Interface mutations in a minibinder against an HTH asnC-type domain-containing protein

The target is an HTH asnC-type domain-containing protein from the Terrabacteria group.

Target sequence: MMDEIDLQILQTLQKDGRTPFTTIAKQTGVSESTVRARYAGLVDAGIVSTVSIVDPFALGFQAPAIIAINVQSGKVEEVGNAIRKFPEVSYQVMVLGTYDLIVEVFCRDLAHLTRFISTNLQTIPGVTSTHTLMVAKMFKLSYLWSPVYEQAEDENP

Starting binder sequence: MVTFIVEDEYGRRERIERPADTNLEIYAVEAAYEAWRAAGGRAVEVTVWRESDPNETATVYVAENGSMSATWRRRN

Predicted structure:
């Protein structure tokens, strides 16, 4: 069970993943070594990961795509585990509805994208369809989100 | 050599022979862009399958701006 200190670590690092542990220690009133131990525990539990987010277009990756995938009944977890290992895959979820898996990939060009789909995805036993949409524009490439939305201030004139 | 069927959005079909190791998805993308260029950049849609295996198909749509979407399906 996470406590208040764990939550403060997560909220601080979600805003700025480079926040020094000494800064968090001052904010929470515990030692830096406590903050470091708590963060390590959160990482080991898979609750937090600190990474940089890079724009694929800026690196010359010109064929980002969203791929919706259908899978034979009973094989979705096995297929999902195979897909998550590909370095092209930046995001992957199992969904309910028309499709079973939604995958985001960053590929250098159309040739790379079509080879990845045909060679790596369509050959996985259990995959029955892929529906590929090339990304035209990235409006938001960020996992900065709020677990609590601020209520709109009601400033009556 | 293998024979592919290439069908346009109007149902018109062509039979085209390709090397036996030709990949369906890769060829379908190539065929769609060829059709898009031949149509002067208008949006096109082609569906491609091997004549010997019609249960595996690829449909590729190319928009006016050259963006594509593709649907591959294997019917069991």
């Amino acid at each position: 069970m996470m406590d208040e200190i764990d939550l403060q670590i997560l909220q601080t690092l979600q805003k700025d993943g480079r926040t020094p542990f000494t800064t968090i220690a001052k904010q929470t009133g515990v030692s830096e070594s406590t903050v470091r131990a708590r963060y390590a525990g959160l990482v080991d539990a898979g609750i937090v990961s600190t990474v940089s987010i890079v724009d694929p277009f800026a690196l010359g990756f010109q064929a980002p795509a969203i791929i919706a995938i259908n899978v034979q009944s009973g094989k979705v977890e096995e297929v999902g585990n195979a897909i998550r290992k590909f370095p092209e895959v930046s995001y992957q979820v199992m969904v309910l509805g028309t499709y079973d898996l939604i995958v985001e990939v960053f590929c250098r060009d159309l040739a790379h994208l079509t080879r990845f789909i045909s060679t790596n995805l369509q050959t996985i036993p259990g995959v029955t369809s892929t529906h590929t949409l090339m990304v035209a524009k990235m409006f938001k490439l960020s996992y900065l989100w709020s677990p609590v939305y601020e209520q709109a201030e009601d400033e009556n004139p | 050599m293998v024979t592919f069927i290439v069908e346009d959005e109007y149902g018109r079909r062509e039979r085209i022979e390709r090397p036996a190791d030709t990949n369906l998805e890769i060829y379908a993308v190539e065929a769609a862009y060829e059709a898009w260029r031949a149509a002067g950049g208008r949006a096109v849609e082609v569906t491609v399958w091997r004549e010997s295996d019609p249960n595996e198909t690829a449909t590729v749509y190319v928009a006016e701006n050259g963006s594509m979407s593709a649907t591959w399906r294997r019917r069991n």

Every structure and outcome described here is computed rather than measured.

Trial 1. Ser69Asn + Trp72Leu alters the binder's fifth strand, where Ser69 touches target Leu133 and Trp72 lies against target Gln122, Val127, Thr128 and Ser129 while pairing its backbone with Thr130. The variant ranks far lower than the starting design, which remains the incumbent. No reliable complex is predicted. Losing the broad indole ring is a plausible cause, but the two mutations cannot be judged separately.

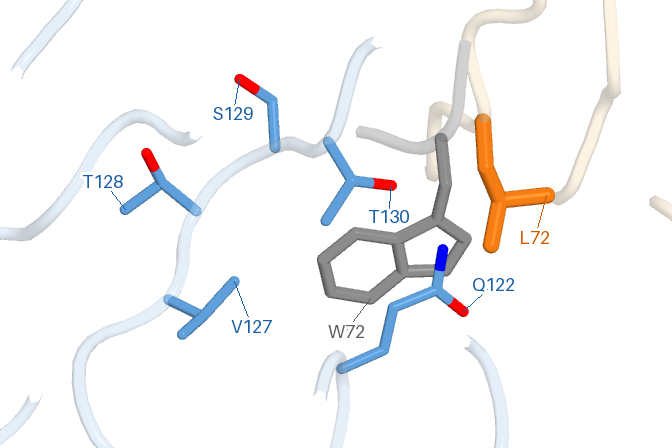
Trp72Leu beside target Gln122 and Val127 to Thr130, with the old side chain gray, the new one orange and target residues blue. Only one of the repeated predictions is pictured each time, with dashes for its possible hydrogen bonds; the description keeps to bonds found in a majority of the models.

Trial 2. Met68Gln replaces a residue on the same strand that touches target Leu110 and Met134 and shares a backbone hydrogen bond with the latter. The mutation is disfavored by the calculation. The binder's placement becomes uncertain, possibly because a polar amide, though similar to methionine in length, suits these nonpolar neighbors poorly.

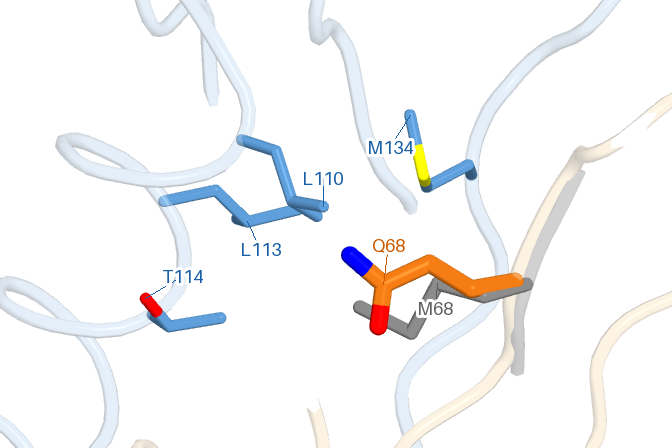
Met68Gln, superimposed on the earlier design's pose, with target Leu110, Leu113, Thr114 and Met134.

Trial 3. Met68Tyr + Arg74Lys changes the methionine beside target Leu110 and Met134, along with an arginine whose backbone bonds to that of target Thr128. This pair ranks far higher and becomes the incumbent. Tyr68 keeps the methionine's contacts and adds target Leu113 and Thr132, Lys74 preserves the backbone bond, and binder Glu25 now touches target Ile117. The ring probably fills a largely hydrophobic patch more completely, although this trial alone cannot divide the credit.

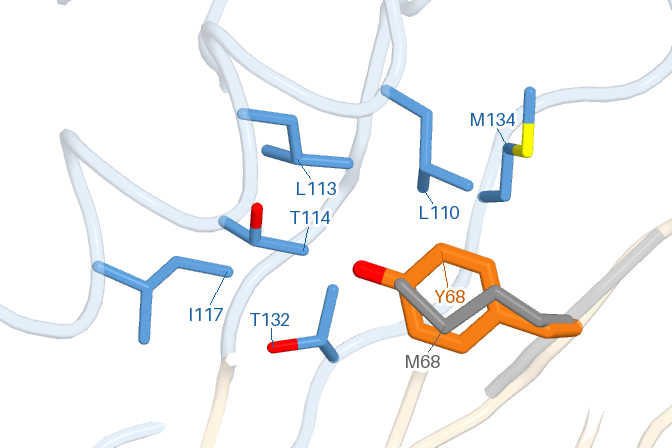
Met68Tyr among target Leu110, Leu113, Thr114, Ile117, Thr132 and Met134.

Trial 4. Tyr68Val puts a small, branched side chain in place of the ring that meets target Leu110, Leu113, Thr132 and Met134. It is computed to be strongly unfavorable, and no dependable binding arrangement emerges. Valine is hydrophobic and well suited to strands, so the likely problem is its short reach. With Lys74 still present, the result shows how much the incumbent relies on Tyr68.

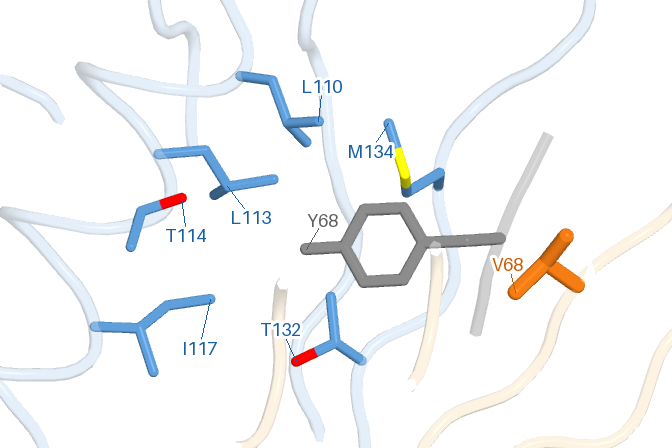
Tyr68Val with target Leu110, Leu113, Thr114, Ile117, Thr132 and Met134.

Trial 5. Thr71Ser removes a methyl group from a strand residue that rests against target His131 and hydrogen-bonds to it. The ranking is essentially unchanged, and the incumbent keeps Thr71. Ser71 retains the hydrogen bond but loses the packing, while binder Trp72 gains contact with target Thr130. The methyl group therefore appears dispensable.

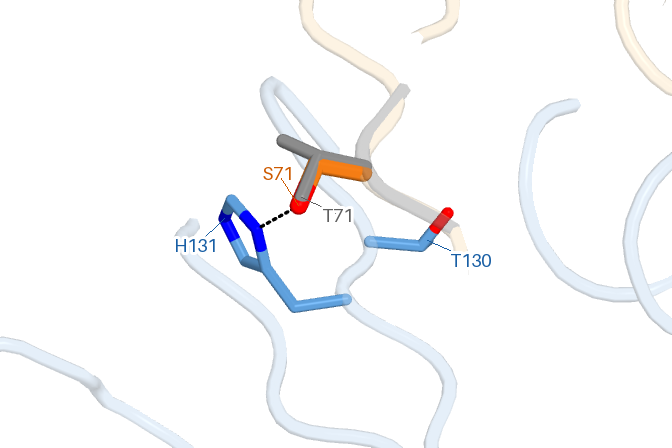
Thr71Ser next to target Thr130 and His131.

Trial 6. Lys74Ile changes a residue late in the fifth strand whose only contact is its backbone hydrogen bond to target Thr128. The variant ranks lower. Ile74 makes the same bond, so the contacts do not explain the drop. A flexible, charged side chain may simply be more suitable where there is no target surface to cover a hydrophobic one.

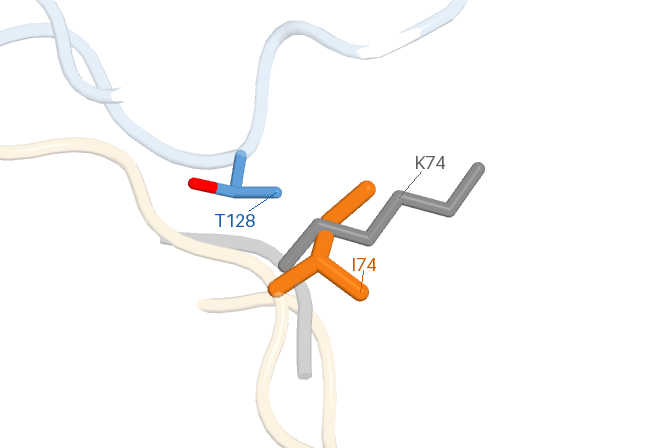
Lys74Ile beside target Thr128.

Trial 7. Val29Gln lies in the binder's first helix, where the valine sits against target Leu110 and Thr114. The calculation disfavors it. Gln29 still touches Leu110 and forms a hydrogen bond to Thr114, but binder Glu25 loses contact with target Ile117. The new bond may not repay the cost of drawing an amide out of water and giving up a compact nonpolar fit.

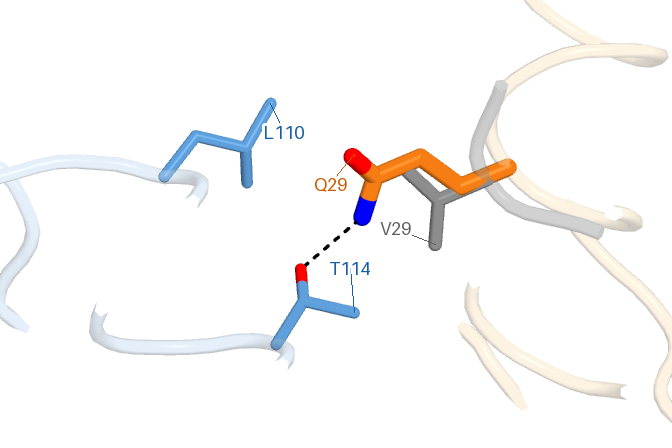
Val29Gln with target Leu110 and Thr114.

Trial 8. Glu25Arg + Ala70Leu alters both helix and strand. Binder Glu25 touches target Ile117 and hydrogen-bonds to Gln122, and binder Ala70 pairs its backbone with target Thr132. The combination is strongly disfavored by the calculation, which cannot place the binder reliably. The charge reversal, crowding by the larger leucine, or both could be responsible.

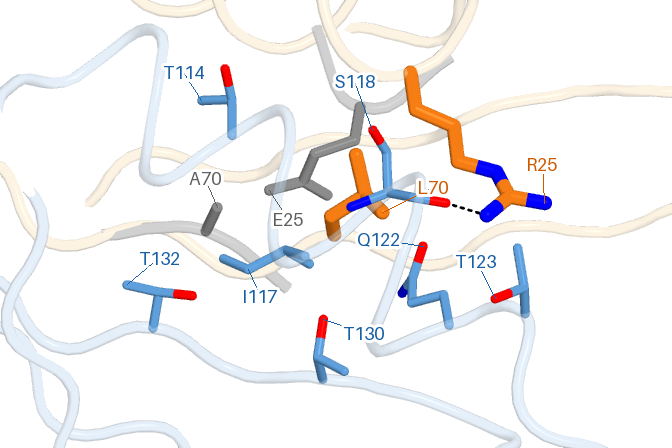
Glu25Arg + Ala70Leu with target residues including Ile117, Ser118, Gln122, Thr130 and Thr132.

Trial 9. Ser67Leu replaces a residue early in the fifth strand that makes no persistent contact with the target. The mutation is computed to be favorable and joins Tyr68 and Lys74 in the incumbent. Leu67 reaches target Met134 and Ala136. It probably extends the hydrophobic interface over surface that the small, polar serine leaves uncovered.

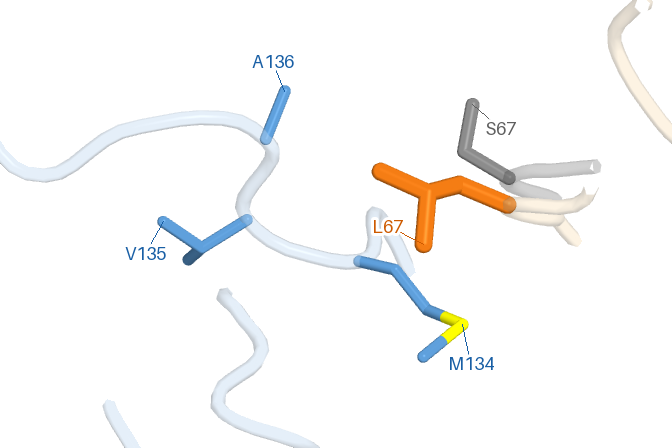
Ser67Leu alongside target Met134, Val135 and Ala136.

Trial 10. Tyr33Trp enlarges an aromatic residue of the first helix that leans on target Leu110. The resulting design ranks far lower. Trp33 still meets Leu110, but binder Val29 no longer does, and binder Glu25 loses its packing against target Ile117 and Ser118. These losses along the helix suggest that the bulkier ring disturbs how it sits on the target.

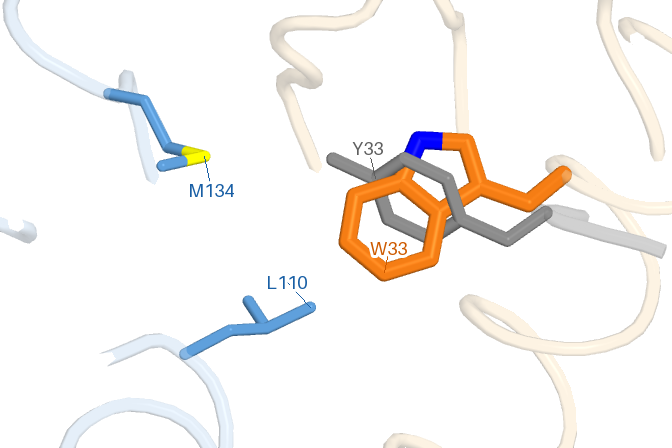
Tyr33Trp near target Leu110 and Met134.

Trial 11. Trp72His shrinks the ring that, in the incumbent, spans target Gln122 and Val127 through Thr130. The calculation strongly disfavors the change. His72 keeps the backbone bond to Thr130 and both touches and hydrogen-bonds to Gln122, whose backbone also gains a bond from binder Lys74. However, the packing from Val127 to Thr130 is gone. Added polar bonds apparently cannot replace the broad surface of tryptophan, a reading consistent with the leucine variant in trial 1.

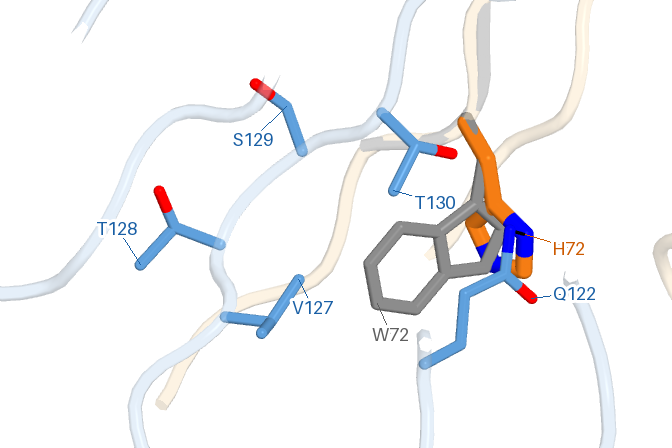
Trp72His with target Gln122, Val127, Thr128, Ser129 and Thr130.

Trial 12. Tyr68Gln removes the ring that now contacts target Leu110, Leu113, Thr114, Thr132 and Met134. This mutation is computed to be highly unfavorable. Gln68 retains the backbone bond to Met134, but its side chain reaches only Leu110 and Met134, and binder Glu25 loses target Ile117. Together with the earlier variants here, this suggests that the site rewards both bulk and nonpolar surface.

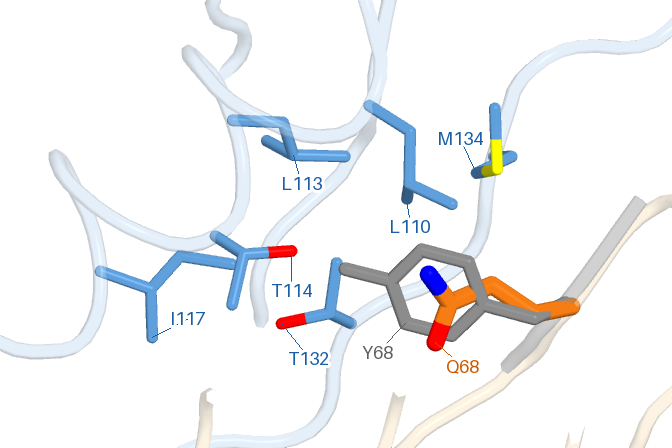
Tyr68Gln among target Leu110, Leu113, Thr114, Ile117, Thr132 and Met134.

Trial 13. Tyr33Pro exchanges the helix tyrosine that touches target Leu110 for a proline. It ranks far below the incumbent. Pro33 has no lasting contact with the target, and binder Glu25 again loses target Ile117 and Ser118. Proline lacks the backbone NH used in helical hydrogen bonding, so it may distort the helix as well as remove the aromatic contact.

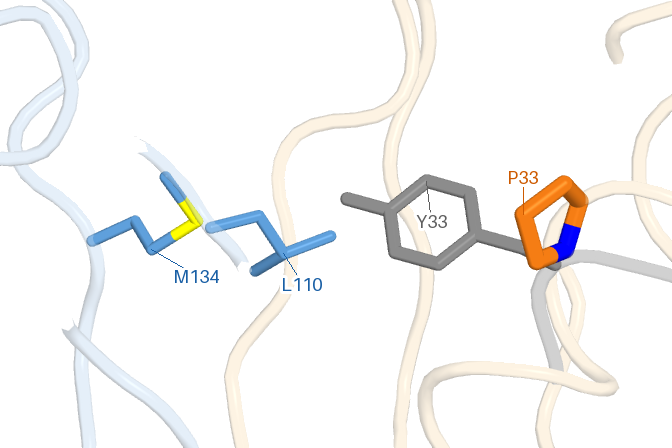
Tyr33Pro near target Leu110 and Met134.

Trial 14. Leu67Glu + Tyr68Gln makes two adjacent strand residues more polar. The leucine covers target Met134 and Ala136, and the tyrosine meets target Leu110, Leu113, Thr114, Thr132 and Met134. The pair is heavily disfavored by the calculation, and the geometry of the complex is left uncertain. Tyr68Gln is already very costly alone. A charge beside nonpolar Met134 and Ala136 may add to the penalty, but its share is not isolated.

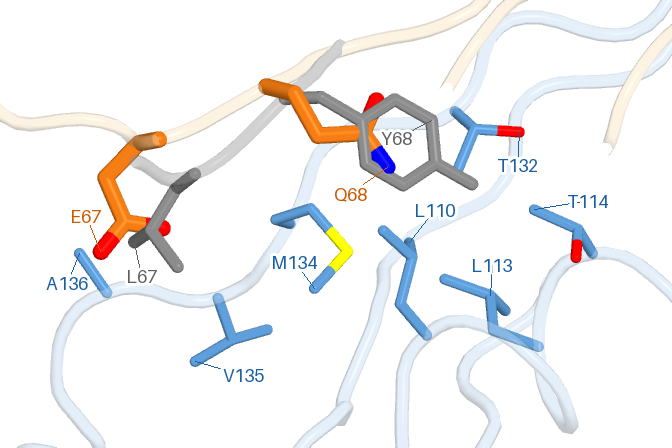
Leu67Glu + Tyr68Gln with target residues including Leu110, Leu113, Thr132, Met134 and Ala136.

Trial 15. Glu25Tyr replaces the helix glutamate that touches target Ile117 and Ser118 and hydrogen-bonds to Gln122. The variant ranks higher and becomes the incumbent. Tyr25 lies along target Thr114, Ile117, Ser118 and Gln122, and trades the Gln122 hydrogen bond for one to Thr132. Binder Tyr68 also gains a hydrogen bond to target Thr114, while binder Val29 loses target Leu110. The likely advantage is that one side chain covers the target's helix with its ring and reaches the target's strand with its hydroxyl.

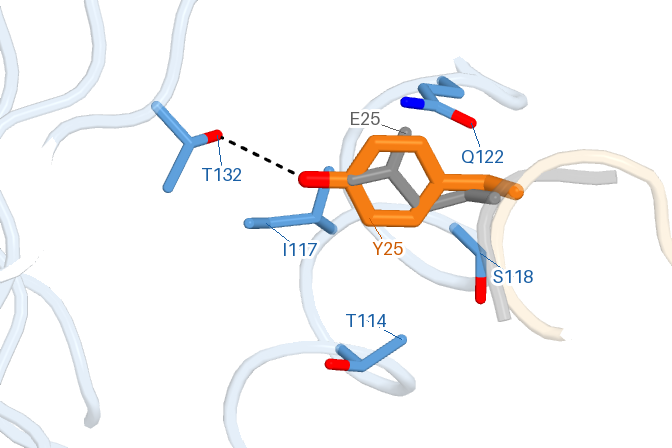
Glu25Tyr with target Thr114, Ile117, Ser118, Gln122 and Thr132.

Trial 16. Ile26Leu moves the branch point of a helix side chain that rests on target Thr114 and Ser118. The calculation shows no clear preference, so Ile26 stays. Leu26 keeps both contacts and adds target Arg115. The two isomers seem to cover this surface about equally well, and the extra contact brings no evident benefit.

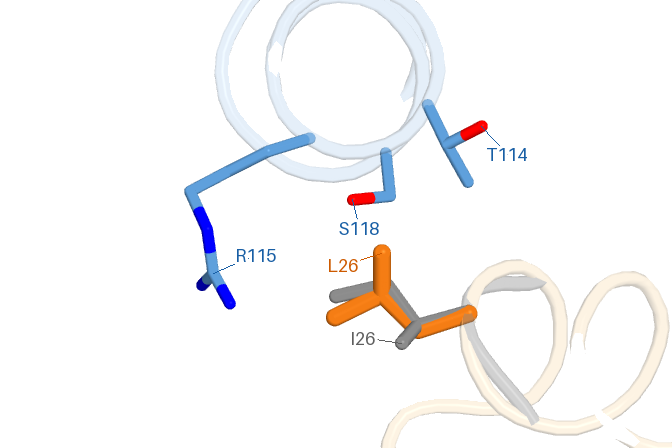
Ile26Leu beside target Thr114, Arg115 and Ser118.

The best design overall is the incumbent from trial 15, carrying Glu25Tyr + Ser67Leu + Met68Tyr + Arg74Lys. It ranks far higher than the starting design, and its interface is predicted with confidence.

Final binder sequence: MVTFIVEDEYGRRERIERPADTNLYIYAVEAAYEAWRAAGGRAVEVTVWRESDPNETATVYVAENGLYSATWRKRN

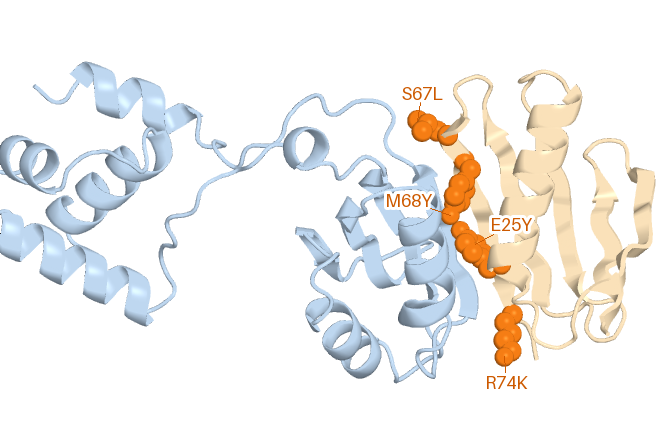
The whole final complex, with the target pale blue, the binder pale orange and the side chains that differ from the start as orange spheres.

Against this target, the predictions favor a binder strand that pairs with the target's backbone, backed by a helix lying against the target's helix. Binder positions 68, 70, 72 and 74 make backbone hydrogen bonds to target Met134, Thr132, Thr130 and Thr128, respectively. Several lower-ranked variants keep the backbone bond at the mutated site, so side chains matter too. Large aromatics appear to carry the strand: tyrosine at 68 for the patch around target Leu110, Leu113 and Met134, and tryptophan at 72 for target Gln122 and Val127 to Ser129. Leucine at binder position 67 extends the nonpolar cover, position 71 accepts threonine or serine, and lysine is preferred to isoleucine at 74.

On the binder's helix, the predictions favor tyrosine at 25, isoleucine or leucine at 26, a compact nonpolar valine at 29, and tyrosine at 33. They argue against smaller or more polar replacements for the rings at 68 and 72, glutamine at 29, and tryptophan or proline at 33. Glu25Arg + Ala70Leu and Ser69Asn + Trp72Leu are disfavored as pairs, without a verdict on the individual mutations. Across the series, a new hydrogen bond is favored when it comes with broader packing, and disfavored when packing is lost in exchange.